# Minibinder variants against a Methanoplanus BRAMP domain protein

The target is a BRAMP domain protein from Methanoplanus.

Target sequence: MGLKAVFLNCTLKYPPDLSETRALIDRAVELFSETGIESEVIRITDYNIKFGRTFDMGGDDEWPGIYEIIRQSDIVVIGSPVSSGVRSSVAQLVIERLYGSYSYDSPESGHNPLYGKVAGVIISGEEDGAYNVAADTLFDLNCLGCIIPPNAGGDKQFYTNLTVGYMVRNLAWMANLLKESRTMQV

Starting minibinder: MSLRKKLLLIAMSQFNLIIMYIALKMMRKYGSADGEYAEEYKQAKRVFEKAQKFDKKINKAFQQ

Predicted starting complex, target first:
């Protein structure tokens, strides 16, 4: 199976500080690898991403390159800390740029920017805020074209090795199902 | 669990996600349990909490 996963690490922590979000992402990457799924982890703050609502904001905007990595993936996971009760400003920027990416893939096809992909979230931080952030982010990913299986982040008072395991299994299962469905359509 | 039952749970999960999002949006619109729109806020919060409980039930059923 040639499935690919991309993790968008929307941490506000700067190296060498290890983010709690990255630690949970690393566990998920390990679990995907056990089933033969390749993963790529993108720390968003490593890139110059301009604010904006179009696919390419010009100049040194690095969003188009990041979006191409996302477009080539079957599974998309957004990782964010809870920041003041909401997702990080980095996660918000990613969501805004994804909504602006319709102009690249969809103008003639009608497909959403993440059409046909499966999505999940990994949220680190306080339990009350984590559930709210997961709900908001999963809703945006669904609006962007993703299918959201159970355990994709919806009951996230605590992210543990066990609950990350459920998420990974369900994302992989759903992504395989979608891939098989496309292959059967001639 | 049968494929049909798994697909049904996925559909229920996606519908419930929409309900949770709408309830959250309405809570933000109405402000607080003590504000001008306290009854509307409390109603939206009750919907959100029921959707959370349903989400947990769906998750458990999906894992068997």
């Amino acid at each position: 199976m040639g499935l690919k996963a991309v993790f968008l690490n929307c941490t506000l922590k700067y190296p060498p500080d290890l983010s709690e979000t990255r630690a949970l992402i690393d566990r998920a990457v390990e679990l995907f690898s056990e089933t033969g799924i390749e993963s790529e982890v993108i720390r968003i703050t490593d890139y110059n991403i301009k604010f904006g609502r179009t696919f390419d904001m010009g100049g040194d905007d690095e969003w188009p390159g990041i979006y191409e990595i996302i477009r080539q993936s079957d599974i998309v996971v957004i990782g964010s800390p809870v920041s003041s009760g909401v997702r990080s400003s980095v996660a918000q920027l990613v969501i805004e740029r994804l909504y602006g990416s319709y102009s690249y893939d969809s103008p003639e096809s009608g497909h959403n920017p993440l059409y046909g992909k499966v999505a999940g979230v990994i949220i680190s931080g306080e339990e009350d805020g984590a559930y709210n952030v997961a709900a908001d982010t999963l809703f945006d990913l669904n609006c962007l074209g993703c299918i959201i299986p159970p355990n994709a982040g919806g009951d996230k008072q605590f992210y543990t090795n066990l609950t990350v395991g459920y998420m990974v299994r369900n994302l992989a299962w759903m992504a395989n199902l979608l891939k098989e469905s496309r292959t059967m359509q001639v | 669990m049968s494929l049909r039952k798994k697909l049904l749970l996925i559909a229920m999960s996606q519908f419930n996600l929409i309900i949770m999002y709408i309830a959250l949006k309405m809570m933000r619109k109405y402000g607080s349990a003590d504000g001008e729109y306290a009854e509307e806020y409390k109603q939206a919060k009750r919907v959100f909490e029921k959707a959370q409980k349903f989400d947990k039930k769906i998750n458990k059923a999906f894992q068997q």

All structures here are computed, and every effect on binding is a prediction that no experiment has checked.

## 1. Variant L9->M

Predicted binding is weaker with L9->M than with the starting design, which remains the reference. L9, in binder helix 1, only grazes target P150, and methionine makes no consistent contact. So marginal a change does little to explain the result.

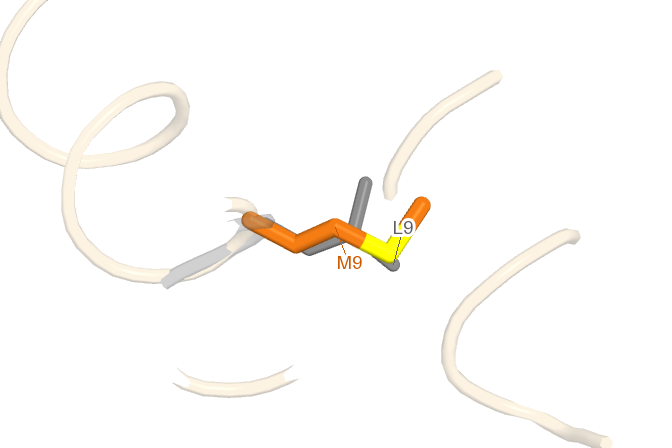
Close-up of L9->M, with the old side chain in gray and the new one in orange; target residues, blue in these views, are too distant to appear here. Here and below, any dashes link polar atoms that lie close in one sampled model; the discussion ignores those that don't recur across predictions.

## 2. Variant F48->L

F48->L, in binder helix 2, is predicted to impair binding. Both side chains pack against target Y131, so the contact itself survives. Leucine may fit the tyrosine less well than a flat aromatic ring does, although the contacts do not establish this.

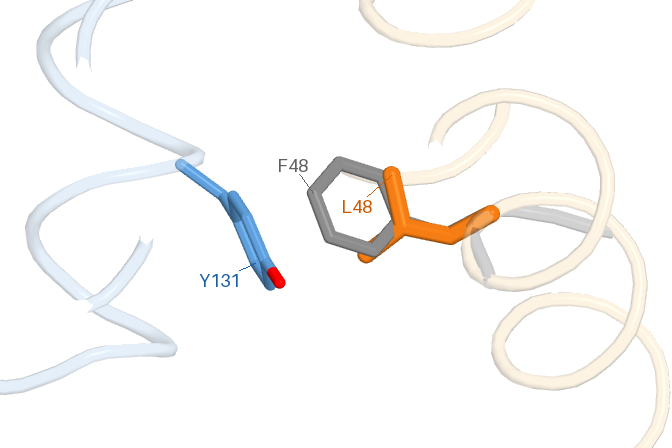
F48->L beside target Y131, with the old binder superimposed on the new pose.

## 3. Variant F48->M

F48->M is predicted to be neutral, and the reference keeps F48. Methionine has no persistent contact with target Y131, yet it fares better than leucine, which has one. Simply touching Y131 therefore cannot account for the preferences at this position.

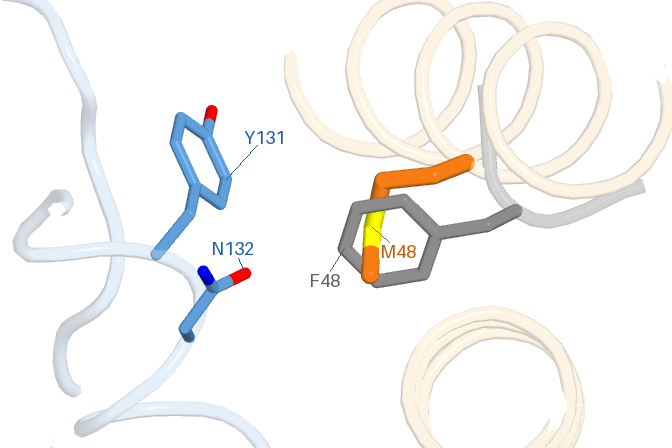
F48->M with target Y131 and N132.

## 4. Variant N59->A

Predicted affinity is lower for N59->A. In the reference, this helix 2 asparagine lies against target loop residue N151 and hydrogen bonds to its backbone. The alanine variant cannot be placed reliably on the target, so its contacts are unknown. A methyl group plausibly offers too little to replace either the packing or the bond.

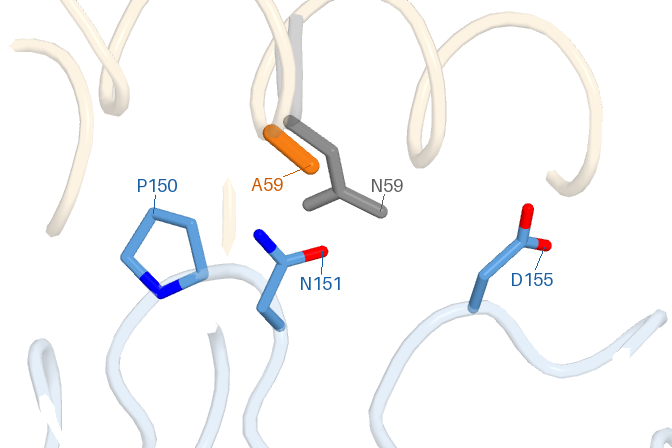
N59->A with target P150, N151 and D155.

## 5. Variant I10->V

With I10->V, predicted affinity is much higher, and the variant becomes the reference. Isoleucine at this helix 1 position packs against target W173, whereas valine meets target P150 and M174. Binder Q14 also gains contact with target I148. Valine is still branched and hydrophobic but is one carbon smaller, which may let helix 1 settle more snugly against the target loop running from I147 to N151.

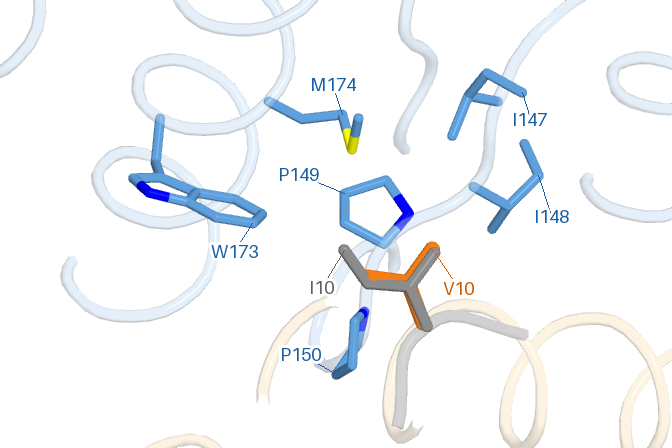
I10->V with target I147, I148, P149, P150, W173 and M174.

## 6. Variant D55->E

D55->E is predicted to be strongly deleterious. From helix 2 of the reference, D55 hydrogen bonds to target Y131 and forms a salt bridge with target K156. Glutamate holds neither partner, and a new hydrogen bond from binder Q63 to target R169 does not compensate. Since the charge is unchanged, the likely problem is geometry: the extra methylene moves the carboxylate out of position.

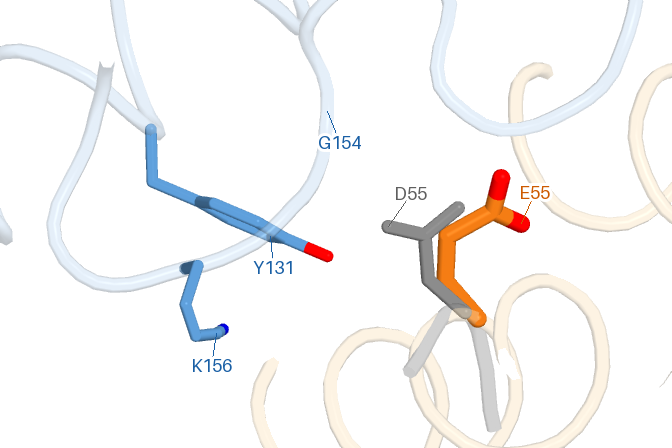
D55->E with target Y131, G154 and K156.

## 7. Variant F62->Y

F62->Y comes out behind in the prediction. F62, near the end of binder helix 2, nestles against target P150, N170 and W173. Tyrosine retains P150 and N170 but loses the tryptophan. Its hydroxyl gains no hydrogen bond to the target and may displace the ring from this largely nonpolar site.

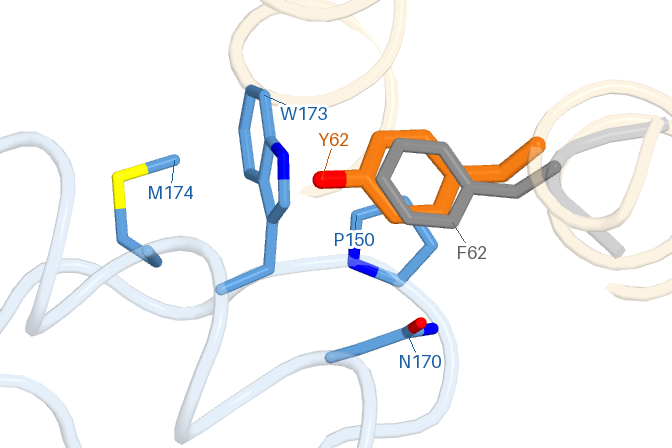
F62->Y with target P150, N170, W173 and M174.

## 8. Variant Q52->S

Predicted binding is weaker for Q52->S, in helix 2. Serine still touches target Y131, as glutamine does, and binder I18 gains contact with target F139. No lost partner explains the decline, though the short serine may cover less of the tyrosine ring.

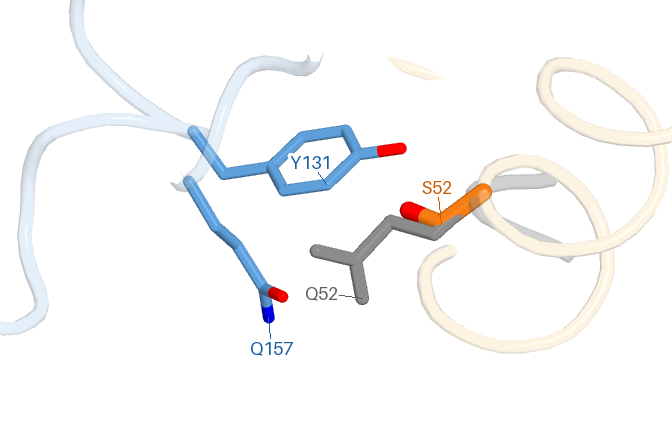
Q52->S with target Y131 and Q157.

## 9. Variant I58->R

I58->R is predicted to impair binding severely. I58 extends from binder helix 2 to pack against target P150, and the arginine variant has no dependable modeled pose. Putting a long, charged side chain against the nonpolar proline ring probably sacrifices hydrophobic packing and adds a desolvation cost.

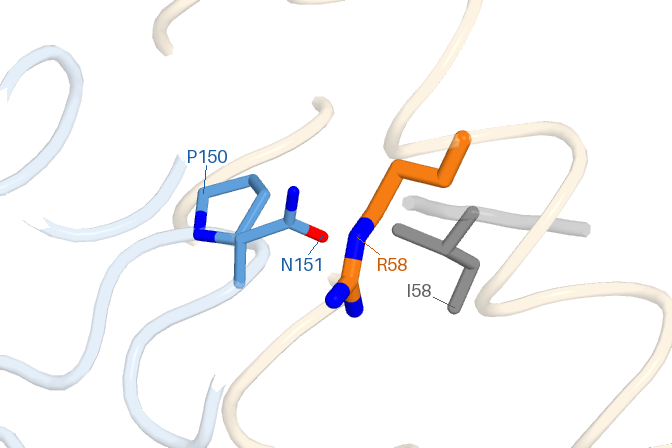
I58->R with target P150 and N151.

## 10. Variant L24->A

Predicted affinity falls with L24->A. Leucine at this helix 1 position rests on target N132, which alanine hardly reaches. Binder L17 also loses target F139, and binder R28 loses its salt bridge with target D136. These wider losses suggest that the leucine helps seat this stretch of the binder on the target helix.

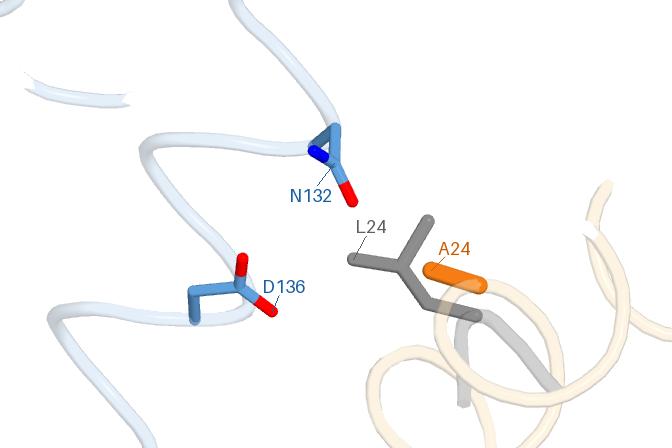
L24->A with target N132 and D136.

## 11. Variant K25->Q

K25->Q is predicted to improve binding and is carried forward with V10 as the new reference. Lysine at this helix 1 position has no lasting target contact, while glutamine hydrogen bonds to target D136. Binder M20 gains target A135, and binder L17 loses target F139. Although lysine has the complementary charge for aspartate, the shorter, neutral amide appears better placed to engage it.

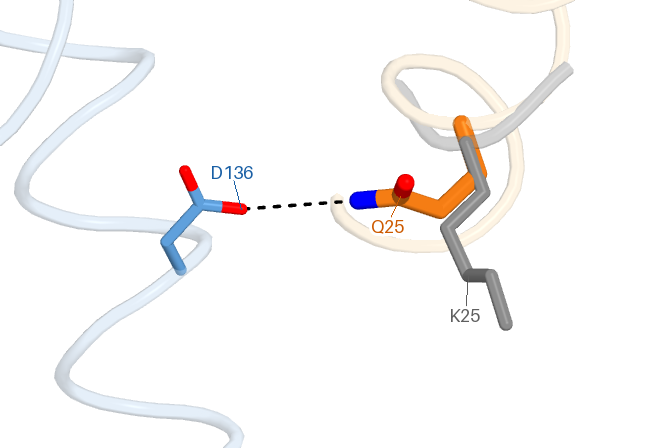
K25->Q with target D136.

## 12. Variant Y21->F

Y21->F is predicted to be neutral, so Y21 stays. Either ring packs from binder helix 1 against target D136 and F139. The aromatic ring seems to do the work here, with little contribution from the hydroxyl.

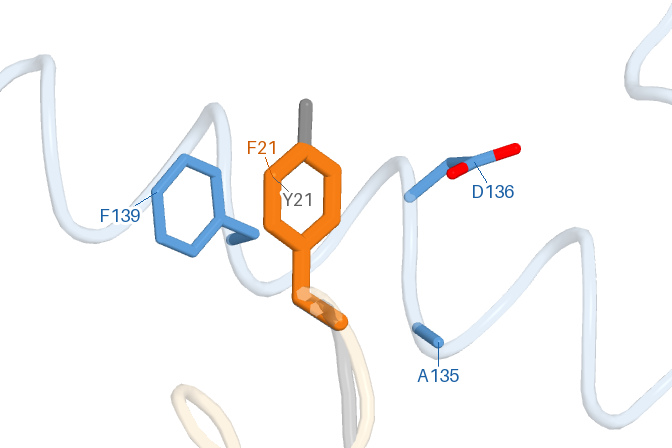
Y21->F with target A135, D136 and F139.

## 13. Variant K6->W

Predicted binding is far weaker with K6->W. K6, early in binder helix 1, lies against target W173, presumably through the hydrocarbon part of its side chain. The tryptophan variant yields no trustworthy placement on the target. A rigid indole may be too bulky for the space that flexible lysine occupies, or the lost charge may matter.

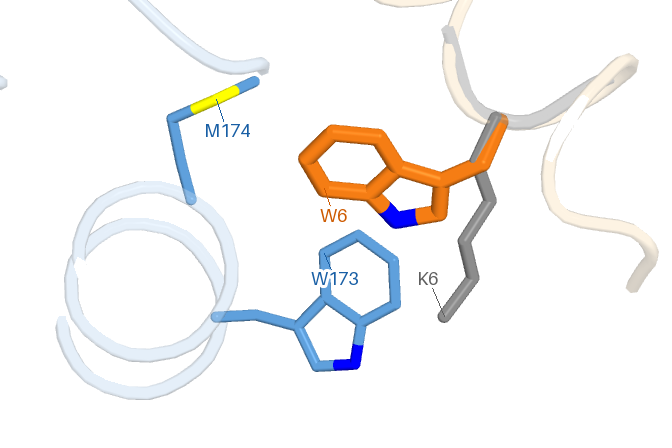
K6->W with target W173 and M174.

## 14. Variant L24->F

L24->F comes out far behind in the prediction. Phenylalanine keeps leucine's contact with target N132 and adds target D136. Binder L17 gains target A135 and F139, and binder I18 also reaches F139. These gains do not explain the outcome, but a large nonpolar ring may crowd the D136 carboxylate or shield it from water. With alanine also unfavorable, position 24 appears to prefer an intermediate size.

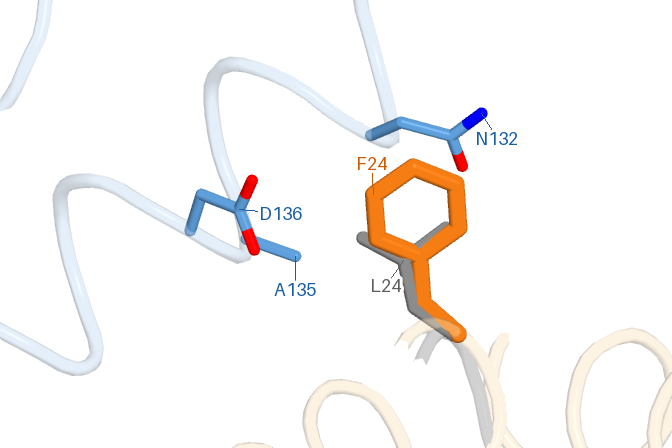
L24->F with target N132, A135 and D136.

## 15. Variant Q52->W

Predicted affinity is about the same with Q52->W, and the mutation is not kept. Tryptophan extends the contact from target Y131 to A134 and A135. Binder L17 gains target F139 and N142, and binder F48 gains A135. Meanwhile, binder M20 loses A135, binder Y21 loses target D136, and the hydrogen bond from binder Q25 to D136 disappears. The new packing and the losses along helix 1 may roughly cancel.

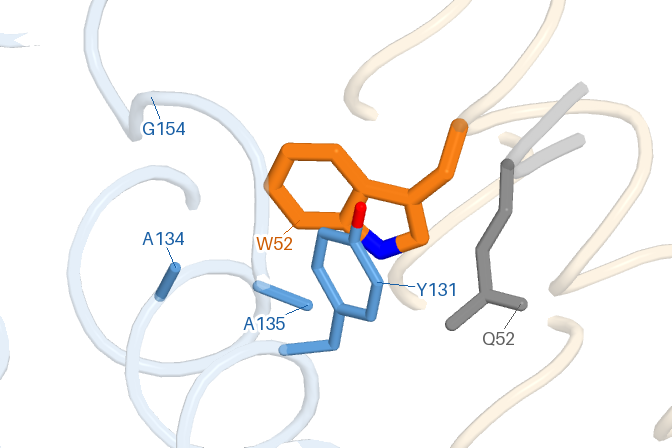
Q52->W with target Y131, A134, A135 and G154.

## 16. Variant L17->I

Predicted binding is stronger with L17->I, which joins V10 and Q25 in the reference. Leucine, in the middle of binder helix 1, contacts target L138 and I148. Isoleucine keeps both and adds target F139, while binder Q14 gains target I147 and binder I18 gains F139. The two isomers are the same size, so branching closer to the backbone probably gives a better shape for this hydrophobic patch.

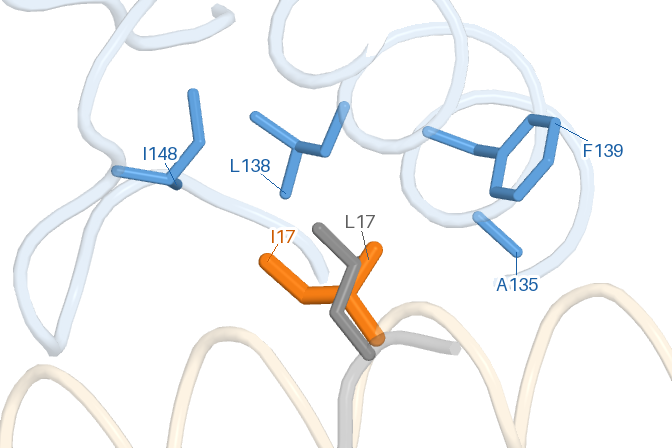
L17->I with target A135, L138, F139 and I148.

## 17. Variant Q52->M

Q52->M leaves predicted binding essentially unchanged, and the reference retains Q52. Methionine packs against target Y131 just as glutamine does. Taken with the serine and tryptophan variants, this suggests that sufficient side-chain length matters more here than polarity.

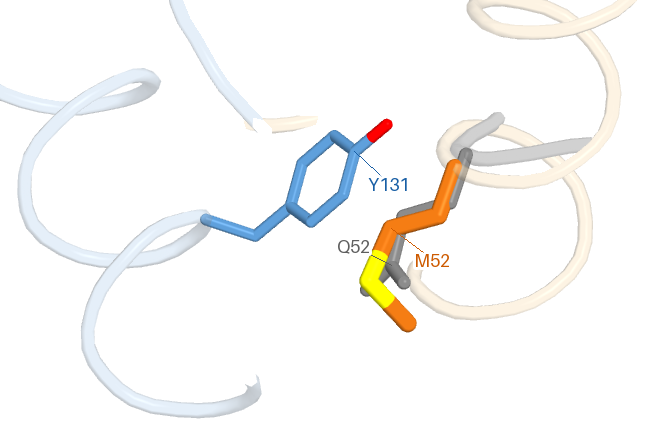
Q52->M with target Y131.

## 18. Variant N59->L

N59->L is predicted to be neutral and is not adopted. Leucine gives up the packing and backbone hydrogen bond at target N151 and instead rests against target P150 and Y166. Binder M20 loses target A135. Hydrophobic packing apparently can stand in for the polar interaction, an option that the much smaller alanine would lack.

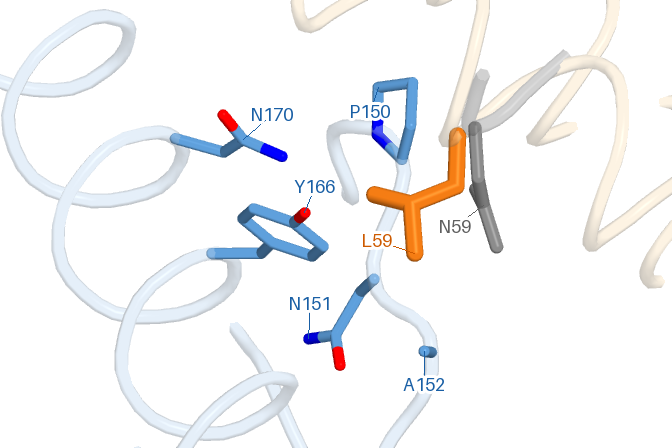
N59->L with target P150, N151, A152, Y166 and N170.

## Final design

The best design is the reference from variant 16, carrying I10->V/L17->I/K25->Q, all in helix 1. Its predicted affinity is much higher than that of the starting design, and its interface is modeled with confidence.

Final minibinder: MSLRKKLLLVAMSQFNIIIMYIALQMMRKYGSADGEYAEEYKQAKRVFEKAQKFDKKINKAFQQ

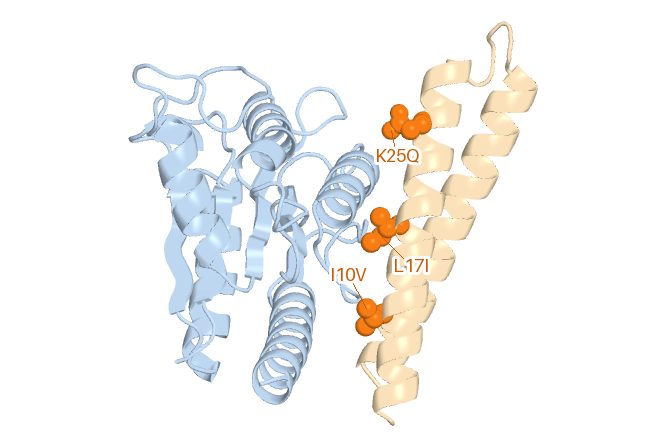
The final complex, with the target in pale blue, the binder in pale orange and the side chains that differ from the start as orange spheres.

## What the predictions favor against this target

The predictions favor closely fitted nonpolar side chains around the target's I147 to N151 loop and the neighboring helices. In the final model, binder V10 sits against target P149 and M174, and binder I17 against target L138, F139 and I148. Valine is preferred to isoleucine at position 10, and isoleucine to leucine at 17. Between them, binder Q14 packs on target I147 and I148 and hydrogen bonds to the I148 backbone, though it was never varied.

Target P150 is covered by binder S13, I58 and F62, and target W173 by binder L3, K6 and F62. The favored choices are isoleucine at 58, phenylalanine at 62 and slender lysine at 6. Arginine at 58 and tryptophan at 6 carry large predicted penalties, and tyrosine at 62 a smaller one. Binder position 59 accepts either asparagine, bonding to the target N151 backbone, or leucine, packing nearby, but is predicted to suffer with alanine.

Around target D136, the models favor polar partners: a hydrogen bond from binder Q25 and a salt bridge from binder R28. Beside these, either tyrosine or phenylalanine serves at binder position 21, while position 24 does better with leucine than with alanine or phenylalanine.

Near target Y131 there is more latitude. Binder position 48 takes phenylalanine or methionine, and 52 takes glutamine, methionine or tryptophan, while leucine at 48 and serine at 52 lower predicted affinity. Aspartate is strongly favored over glutamate at binder position 55, although its earlier polar contacts are not evident in the final model. Leucine is likewise favored over methionine at the peripheral position 9. Across the interface, the predictions reward side-chain shape and placement, and extra bulk or added contacts alone do not ensure a gain.